# Nanobody variants against a bacterial DUF2023 domain-containing protein

Target, a bacterial DUF2023 domain-containing protein: MKVLSHHIYEYRKGLRNLILHTMKASQRHEAQMRLQRHGISYLVYELAPDKINIFFGAPECIEVLRRIGKNSLTDFTSEEDFILGTMLGYDRLQQCQRFLQRKRSDMAIADTANSPCRRWA

Starting nanobody, numbered sequentially along the chain: EVQLVESGGGVVQPGGSLRLSCAASGFTISRYTMYWYRQAAGIERELIAAIYYSGSTYYVDSVKGRFTISRDNSENTMYLQMNSLRAEDTGLYYCARPQTPGYVTVYTGKGWLSWGQGTLVTVSS

Predicted structure:
Amino acid sequence: MKVLSHHIYEYRKGLRNLILHTMKASQRHEAQMRLQRHGISYLVYELAPDKINIFFGAPECIEVLRRIGKNSLTDFTSEEDFILGTMLGYDRLQQCQRFLQRKRSDMAIADTANSPCRRWA
Amino acid sequence: EVQLVESGGGVVQPGGSLRLSCAASGFTISRYTMYWYRQAAGIERELIAAIYYSGSTYYVDSVKGRFTISRDNSENTMYLQMNSLRAEDTGLYYCARPQTPGYVTVYTGKGWLSWGQGTLVTVSS
């Protein structure tokens, strides 16, 4: 809960617009109530019986995640993953590199039915 | 249309038991996280129990060990079994559903839950 309190502080100072925090499912209710007391929007993913991901921050960021509408982050497309990384404030160059690597892996999966992508090198 | 109808409230002596029901219509109850809240006079509604989409349950300390949340998917109904009732348990009991189904729960303001009308539980001598 100290980490959550620090993240809430960062959000309230305007340093971050969307925060992702992984925590024990047993702390879920306390985390939700703390965010609600501060009027902070959030979205909870149930990862496992004992773990959750909680996103919180600007209502616009939470609405984007809601409209993506997927039950797991592993189901995000490369475009959705890039949107998420941007909202989380990750380094823009690293996000671009991650996007290109994911698109390369998508091409490699599609090319498994045809040939490897080494034909460019 | 989403509807939640609570029933099973009544007057009971301390130490007694009641079973509350929440009949759901307009949606499939098993596809959602579901909550029980209660409201004592002059106090805001408080969460007392949850059954999450995963099937995991949560109880606040004041009811843990005494109350059991469950659901019957064939009847599209959630239950709250309340044992060892105390005077402090007196209040209106509401069932509630978040707006999103599945493993995801979203809060963007006070309208994040759909509510029933409530059922009154009175614990008195």

All structures and outcomes here come from computed predictions of the interface, not from measurements.

## CDR3 and CDR2 along the target strand

Is the p.Tyr107Met variant predicted to bind the target less well than the starting design? In the binder's CDR3, Tyr107 rests against target Gln36, Ile40 and Tyr42, and its backbone hydrogen-bonds to that of Tyr42.

Prediction: Yes, far less well. Methionine yields no reliable bound structure, so the starting design stays. A flexible side chain is probably a poor substitute for a broad ring on this patch.

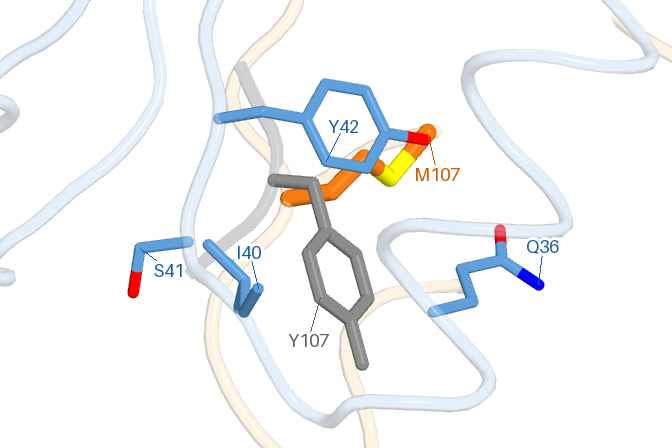
Close-up of p.Tyr107Met, with the old side chain in gray, the new one in orange, and target Gln36, Ile40, Ser41 and Tyr42 in blue. These views use one predicted model apiece and draw its polar contacts as dashes; the text follows the consensus of the predictions, so the two can differ.

Is the p.Ser54Thr variant modelled as a weaker or stronger partner for the target? Ser54, in CDR2, hydrogen-bonds to target Glu46, partly through backbone atoms.

Prediction: Much weaker, it appears, and the mutation is dropped. The binder cannot be placed with confidence. Threonine keeps a hydroxyl, but branching next to the backbone may disturb the loop's fit around Glu46.

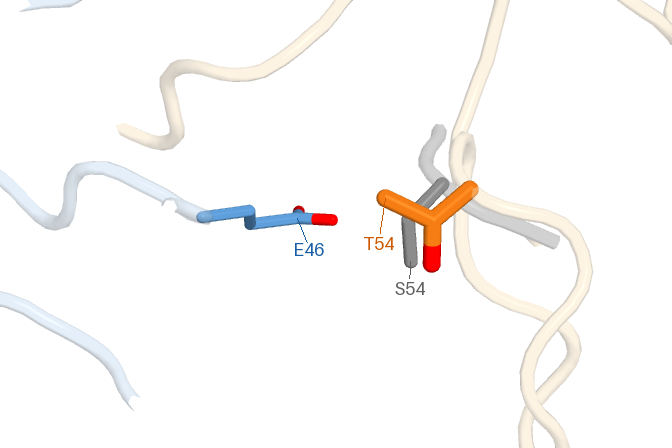
The p.Ser54Thr mutation beside target Glu46.

Is the p.Tyr53Phe variant predicted to bind the target more strongly? Tyr53, also in CDR2, only grazes target Glu46.

Prediction: No, it appears comparable, and tyrosine stays. Phenylalanine makes the same marginal contact, suggesting that the hydroxyl contributes little.

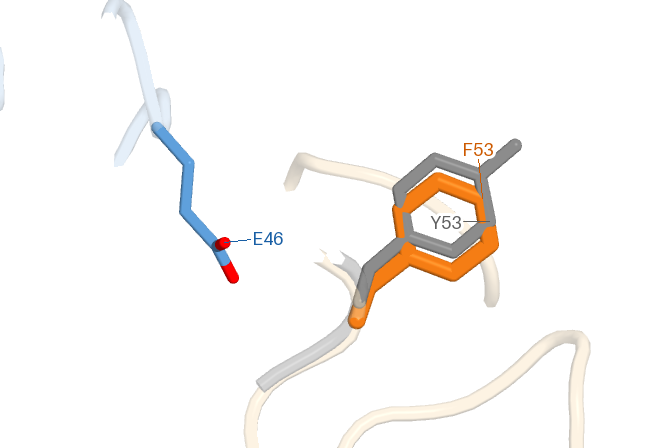
The p.Tyr53Phe mutation with target Glu46.

Is the p.Lys110Asp variant expected to bind less well than the best design so far, which is still the starting one? Lys110, in CDR3, has no lasting contact with the target.

Prediction: No, about as well, and lysine is retained. Aspartate does not engage the target either, which probably explains why reversing the charge matters so little.

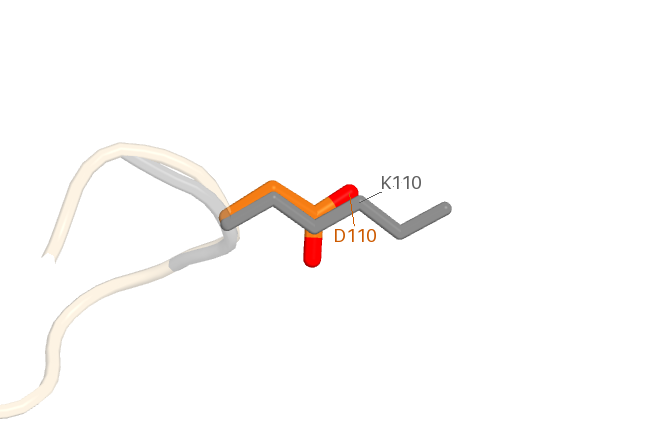
The p.Lys110Asp mutation, with no target residue near enough to draw.

Is the p.Tyr103Ile variant modelled as a weaker or stronger partner? Tyr103, in CDR3, lies against target Glu46, and their backbones share a hydrogen bond.

Prediction: Far weaker, it appears, so isoleucine is not kept. No dependable binding arrangement emerges. Isoleucine could in principle make the same backbone bond, so its branched shape may be what fits this part of the loop poorly.

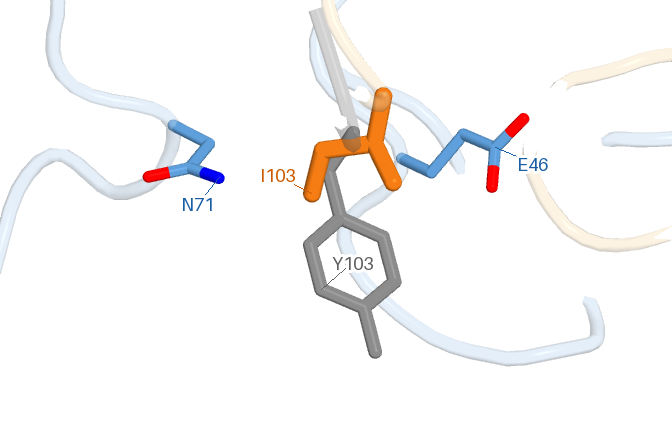
The p.Tyr103Ile mutation with target Glu46 and Asn71.

## CDR2 at target His29 and Glu46

Is the p.Tyr58Leu variant predicted to bind more strongly? The binder's Tyr58 sits against His29 on a target helix.

Prediction: No, it is expected to bind far more weakly, and tyrosine stays. The modelled complex is too uncertain to show what leucine touches. The starting design may depend on the ring's contact with histidine to hold its position.

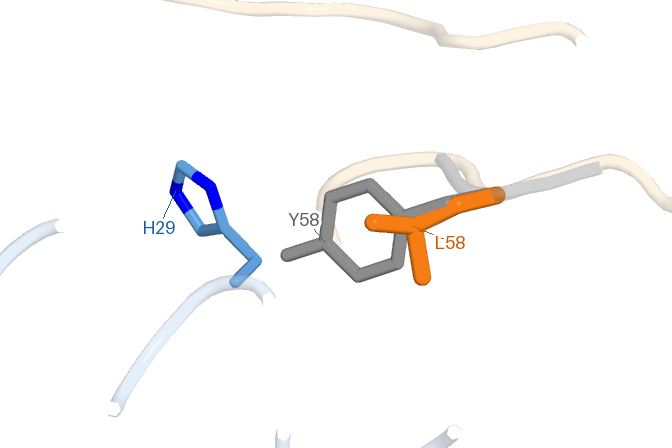
The p.Tyr58Leu variant laid onto the earlier design's pose, with target His29.

Is the p.Ser54Leu variant predicted to bind less well than the best design so far? It replaces the small, polar CDR2 residue that hydrogen-bonds to target Glu46.

Prediction: No, it is expected to bind better, and Leu54 is carried forward. Leucine gives up serine's side-chain hydrogen bond but keeps the backbone one, and it nestles against target Glu46, Ala48 and Pro49. Glu46 also gains a hydrogen bond from binder Thr33 and a backbone one from binder Tyr53. Leucine branches farther from the backbone than threonine, which may let it cover nonpolar surface without crowding the loop.

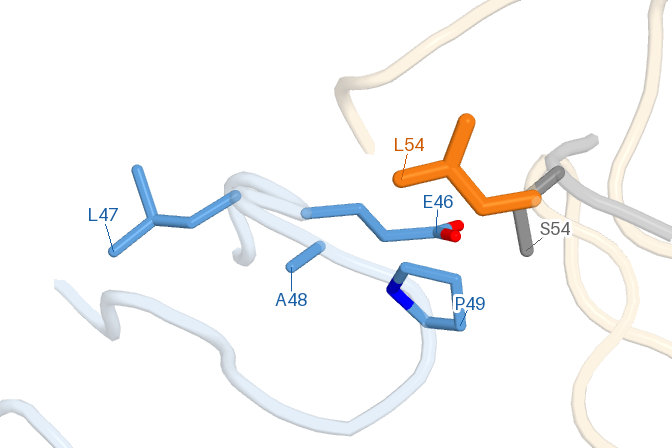
The p.Ser54Leu mutation with target Glu46, Leu47, Ala48 and Pro49.

## The central stretch of CDR3

Is the p.Thr108Pro variant computed to be a weaker or stronger partner than the Leu54 design? Binder Thr108 only brushes target Ser41 and Ile62.

Prediction: Much weaker, it appears, and threonine remains. The model settles on no convincing complex. Such light contacts hardly explain the loss, but proline restricts the backbone and removes its amide hydrogen, which could distort the loop beside binder Tyr107.

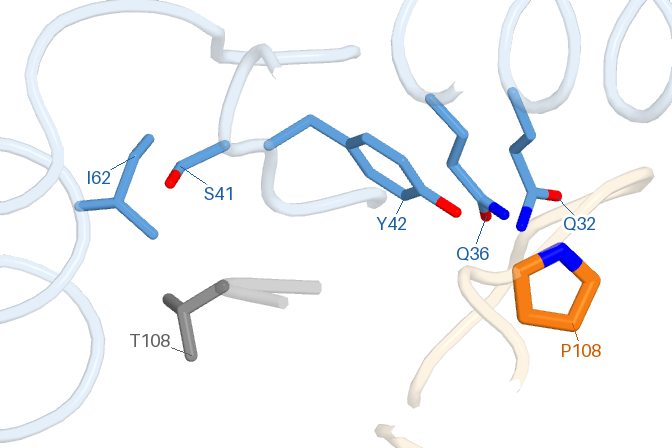
The p.Thr108Pro variant laid onto the earlier design's pose, with target Gln32, Gln36, Ser41, Tyr42 and Ile62.

Is the p.Thr105Gly variant predicted to bind more strongly? Binder Thr105 hydrogen-bonds to target Arg28 and pairs its backbone with that of target Val44.

Prediction: No, it is expected to bind far more weakly and is set aside. Its position on the target is unresolved. Glycine removes the hydroxyl available to Arg28 and probably loosens a segment that needs to lie extended along the target strand.

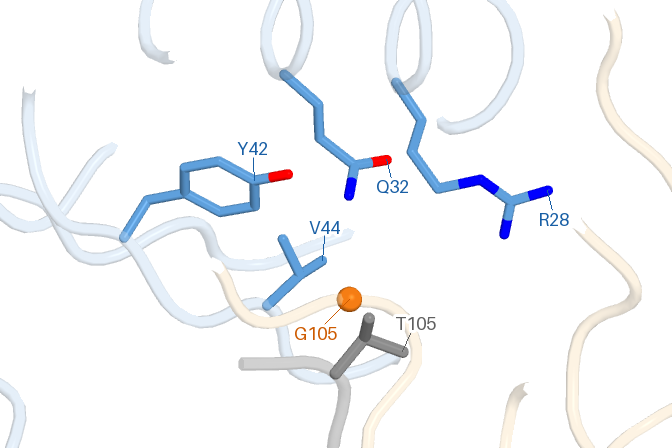
The p.Thr105Gly mutation with target Arg28, Gln32, Tyr42 and Val44.

Is the p.Tyr103Pro variant expected to bind less well than the best design so far? In that design, binder Tyr103 touches target Glu46 and Asn71 and retains its backbone pairing with Glu46.

Prediction: No, it is computed to bind better, and Pro103 is carried forward alongside Leu54. Proline preserves the backbone bond and the Asn71 contact, although it does not lie against Glu46 as tyrosine does, and binder Leu54 loses its contact with target Pro49. The contacts alone do not explain the gain. Proline may hold the loop in a shape suited to binding, as isoleucine would not, though isoleucine was tried only without Leu54.

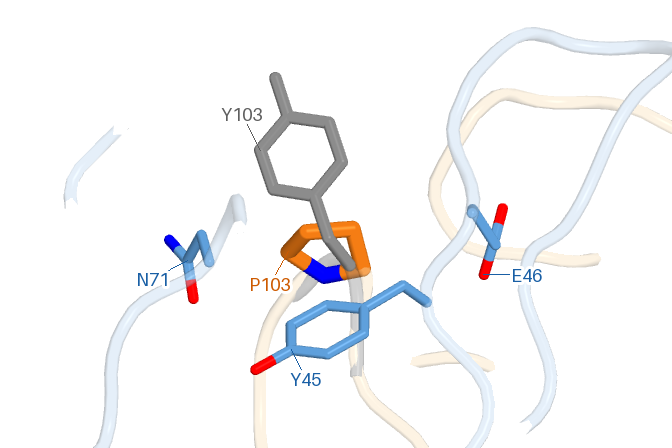
The p.Tyr103Pro mutation with target Tyr45, Glu46 and Asn71.

## CDR2 at the end of the target strand

Is the p.Leu54Ser variant modelled as a weaker or stronger partner now that Pro103 is present? Binder Leu54 covers target Glu46 and Ala48 and has a backbone hydrogen bond with Glu46.

Prediction: Weaker, it appears, so leucine stays. Serine keeps the backbone bond and restores its side-chain bond to Glu46, while binder Val104 gains contact with target Asn71. These additions apparently cannot replace leucine's nonpolar contact, which is favored with either tyrosine or proline at position 103.

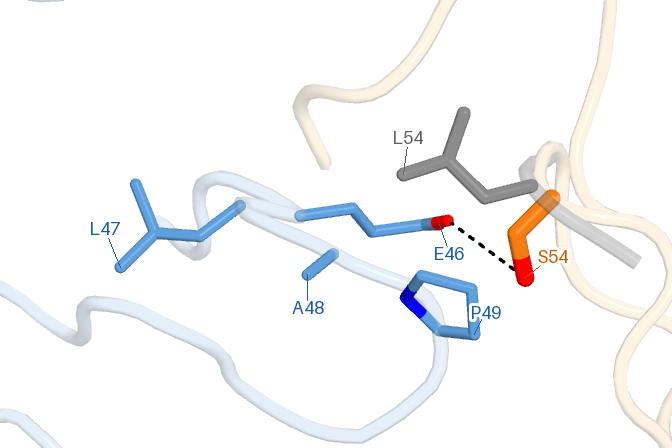
The p.Leu54Ser mutation with target Glu46, Leu47, Ala48 and Pro49.

## Aromatic side chains facing the target helix

Is the p.Trp112His variant predicted to bind more strongly? In the best design so far, Trp112 of CDR3 makes only glancing contact with target Gln32, Gln36 and Tyr42.

Prediction: No, it is expected to bind more weakly, and tryptophan is kept. Histidine has no persistent contact with the target. Binder Tyr58 gains a hydrogen bond to target His29, but binder Thr33 loses its bond to target Glu46, and binder Tyr107 loses contact with target Ile40. These scattered changes suggest that the large ring helps position neighboring parts of the binder.

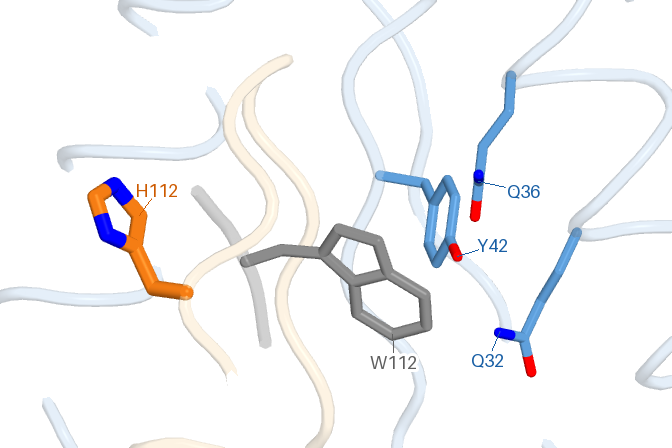
The p.Trp112His mutation with target Gln32, Gln36 and Tyr42.

Is the p.Tyr107Met variant predicted to bind less well when built on the design with p.Ser54Leu + p.Tyr103Pro? Binder Tyr107 still lies across target Gln36, Ile40 and Tyr42, with its backbone paired to Tyr42.

Prediction: Yes, far less well, and Tyr107 stays. This time the contacts can be read: methionine keeps the backbone bond and touches Gln36 and Tyr42, but loses Ile40. A new hydrogen bond from binder Tyr58 to target His29 and a contact from binder Thr108 to target Ser41 do not compensate. The large loss in both settings suggests that this patch needs the breadth of the ring.

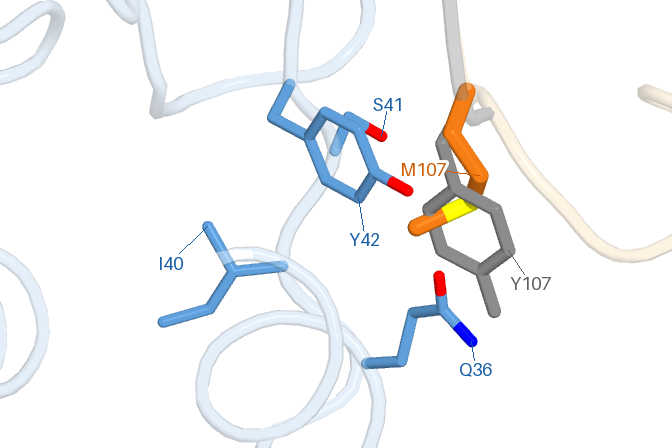
The p.Tyr107Met mutation with target Gln36, Ile40, Ser41 and Tyr42.

Is the p.Tyr58Leu variant computed to be a weaker or stronger partner with Leu54 and Pro103 in place? Tyr58 of CDR2 still leans on target His29.

Prediction: Apparently neither, and the best design so far is unchanged. Leucine maintains the contact with His29. The same mutation is very costly in the starting design, so a firmer interface elsewhere may make the ring dispensable.

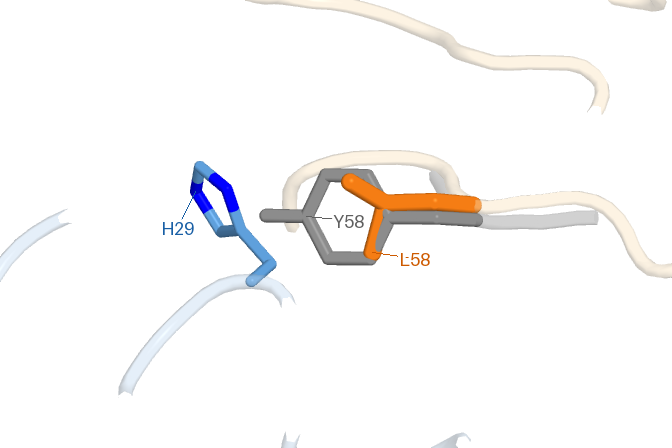
The p.Tyr58Leu mutation beside target His29.

Is the p.Tyr58Thr variant predicted to bind more strongly? It puts a short, polar side chain where the binder's tyrosine meets target His29.

Prediction: No, it is expected to bind more weakly and is not kept. Threonine still touches His29, and binder Val60 now does too. Binder Tyr35 gains a hydrogen bond to target Gln32, and binder Leu47 reaches target Met33. Added contacts thus need not mean a better design, and threonine may simply cover the histidine less fully than tyrosine or leucine.

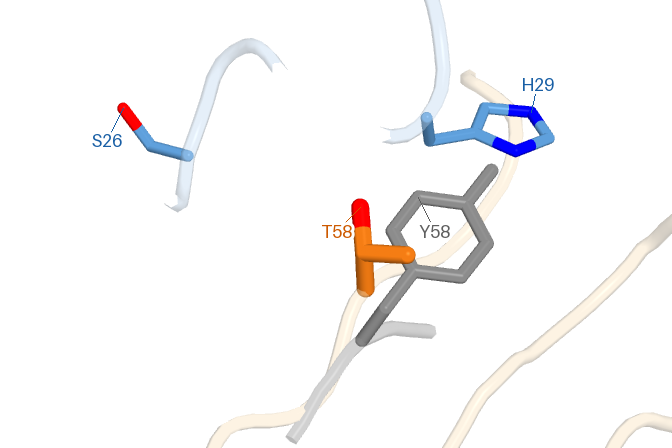
The p.Tyr58Thr mutation with target Ser26 and His29.

## The whole interface

The best design overall carries p.Ser54Leu + p.Tyr103Pro. It is predicted to bind far better than the starting design, and its interface is modelled with confidence.

Its sequence: EVQLVESGGGVVQPGGSLRLSCAASGFTISRYTMYWYRQAAGIERELIAAIYYLGSTYYVDSVKGRFTISRDNSENTMYLQMNSLRAEDTGLYYCARPQTPGPVTVYTGKGWLSWGQGTLVTVSS

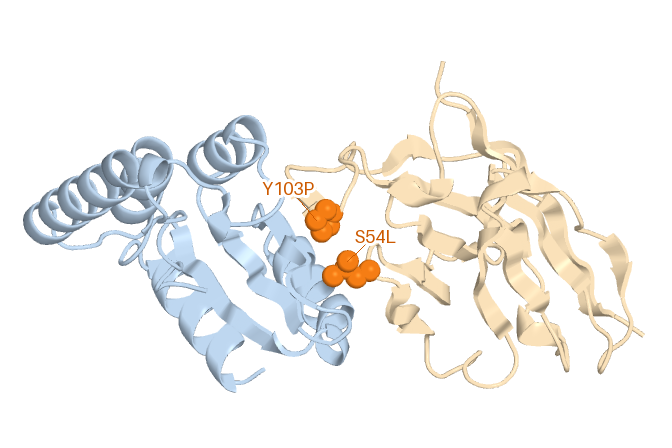
The final complex, with the target in pale blue, the binder in pale orange and the side chains that differ from the start as orange spheres.

What does this target want from a binder? The predictions favor a CDR3 that runs along the target strand, with the backbones of binder Pro103, Thr105 and Tyr107 bonded to target Glu46, Val44 and Tyr42, respectively. They prefer rigid proline at 103, threonine at 105 to reach target Arg28, and a broad aromatic ring at 107. Between these, binder Val104 and Val106 rest on target Leu43, though neither is varied here. Bulky Trp112 seems to give indirect support.

In CDR2, the predictions favor nonpolar leucine at 54 against target Glu46 and Ala48, with nearby binder residues supplying hydrogen bonds to the glutamate. Position 58 does best with a sizable side chain against target His29: tyrosine serves in both settings, and leucine only in the improved one. The hydroxyl at 53 and the charge at 110 appear to matter little in the starting design.

The predictions argue against threonine at binder position 54 or 58, isoleucine at 103, glycine at 105, methionine at 107, proline at 108 and histidine at 112, even though those last two positions make little direct contact with the target.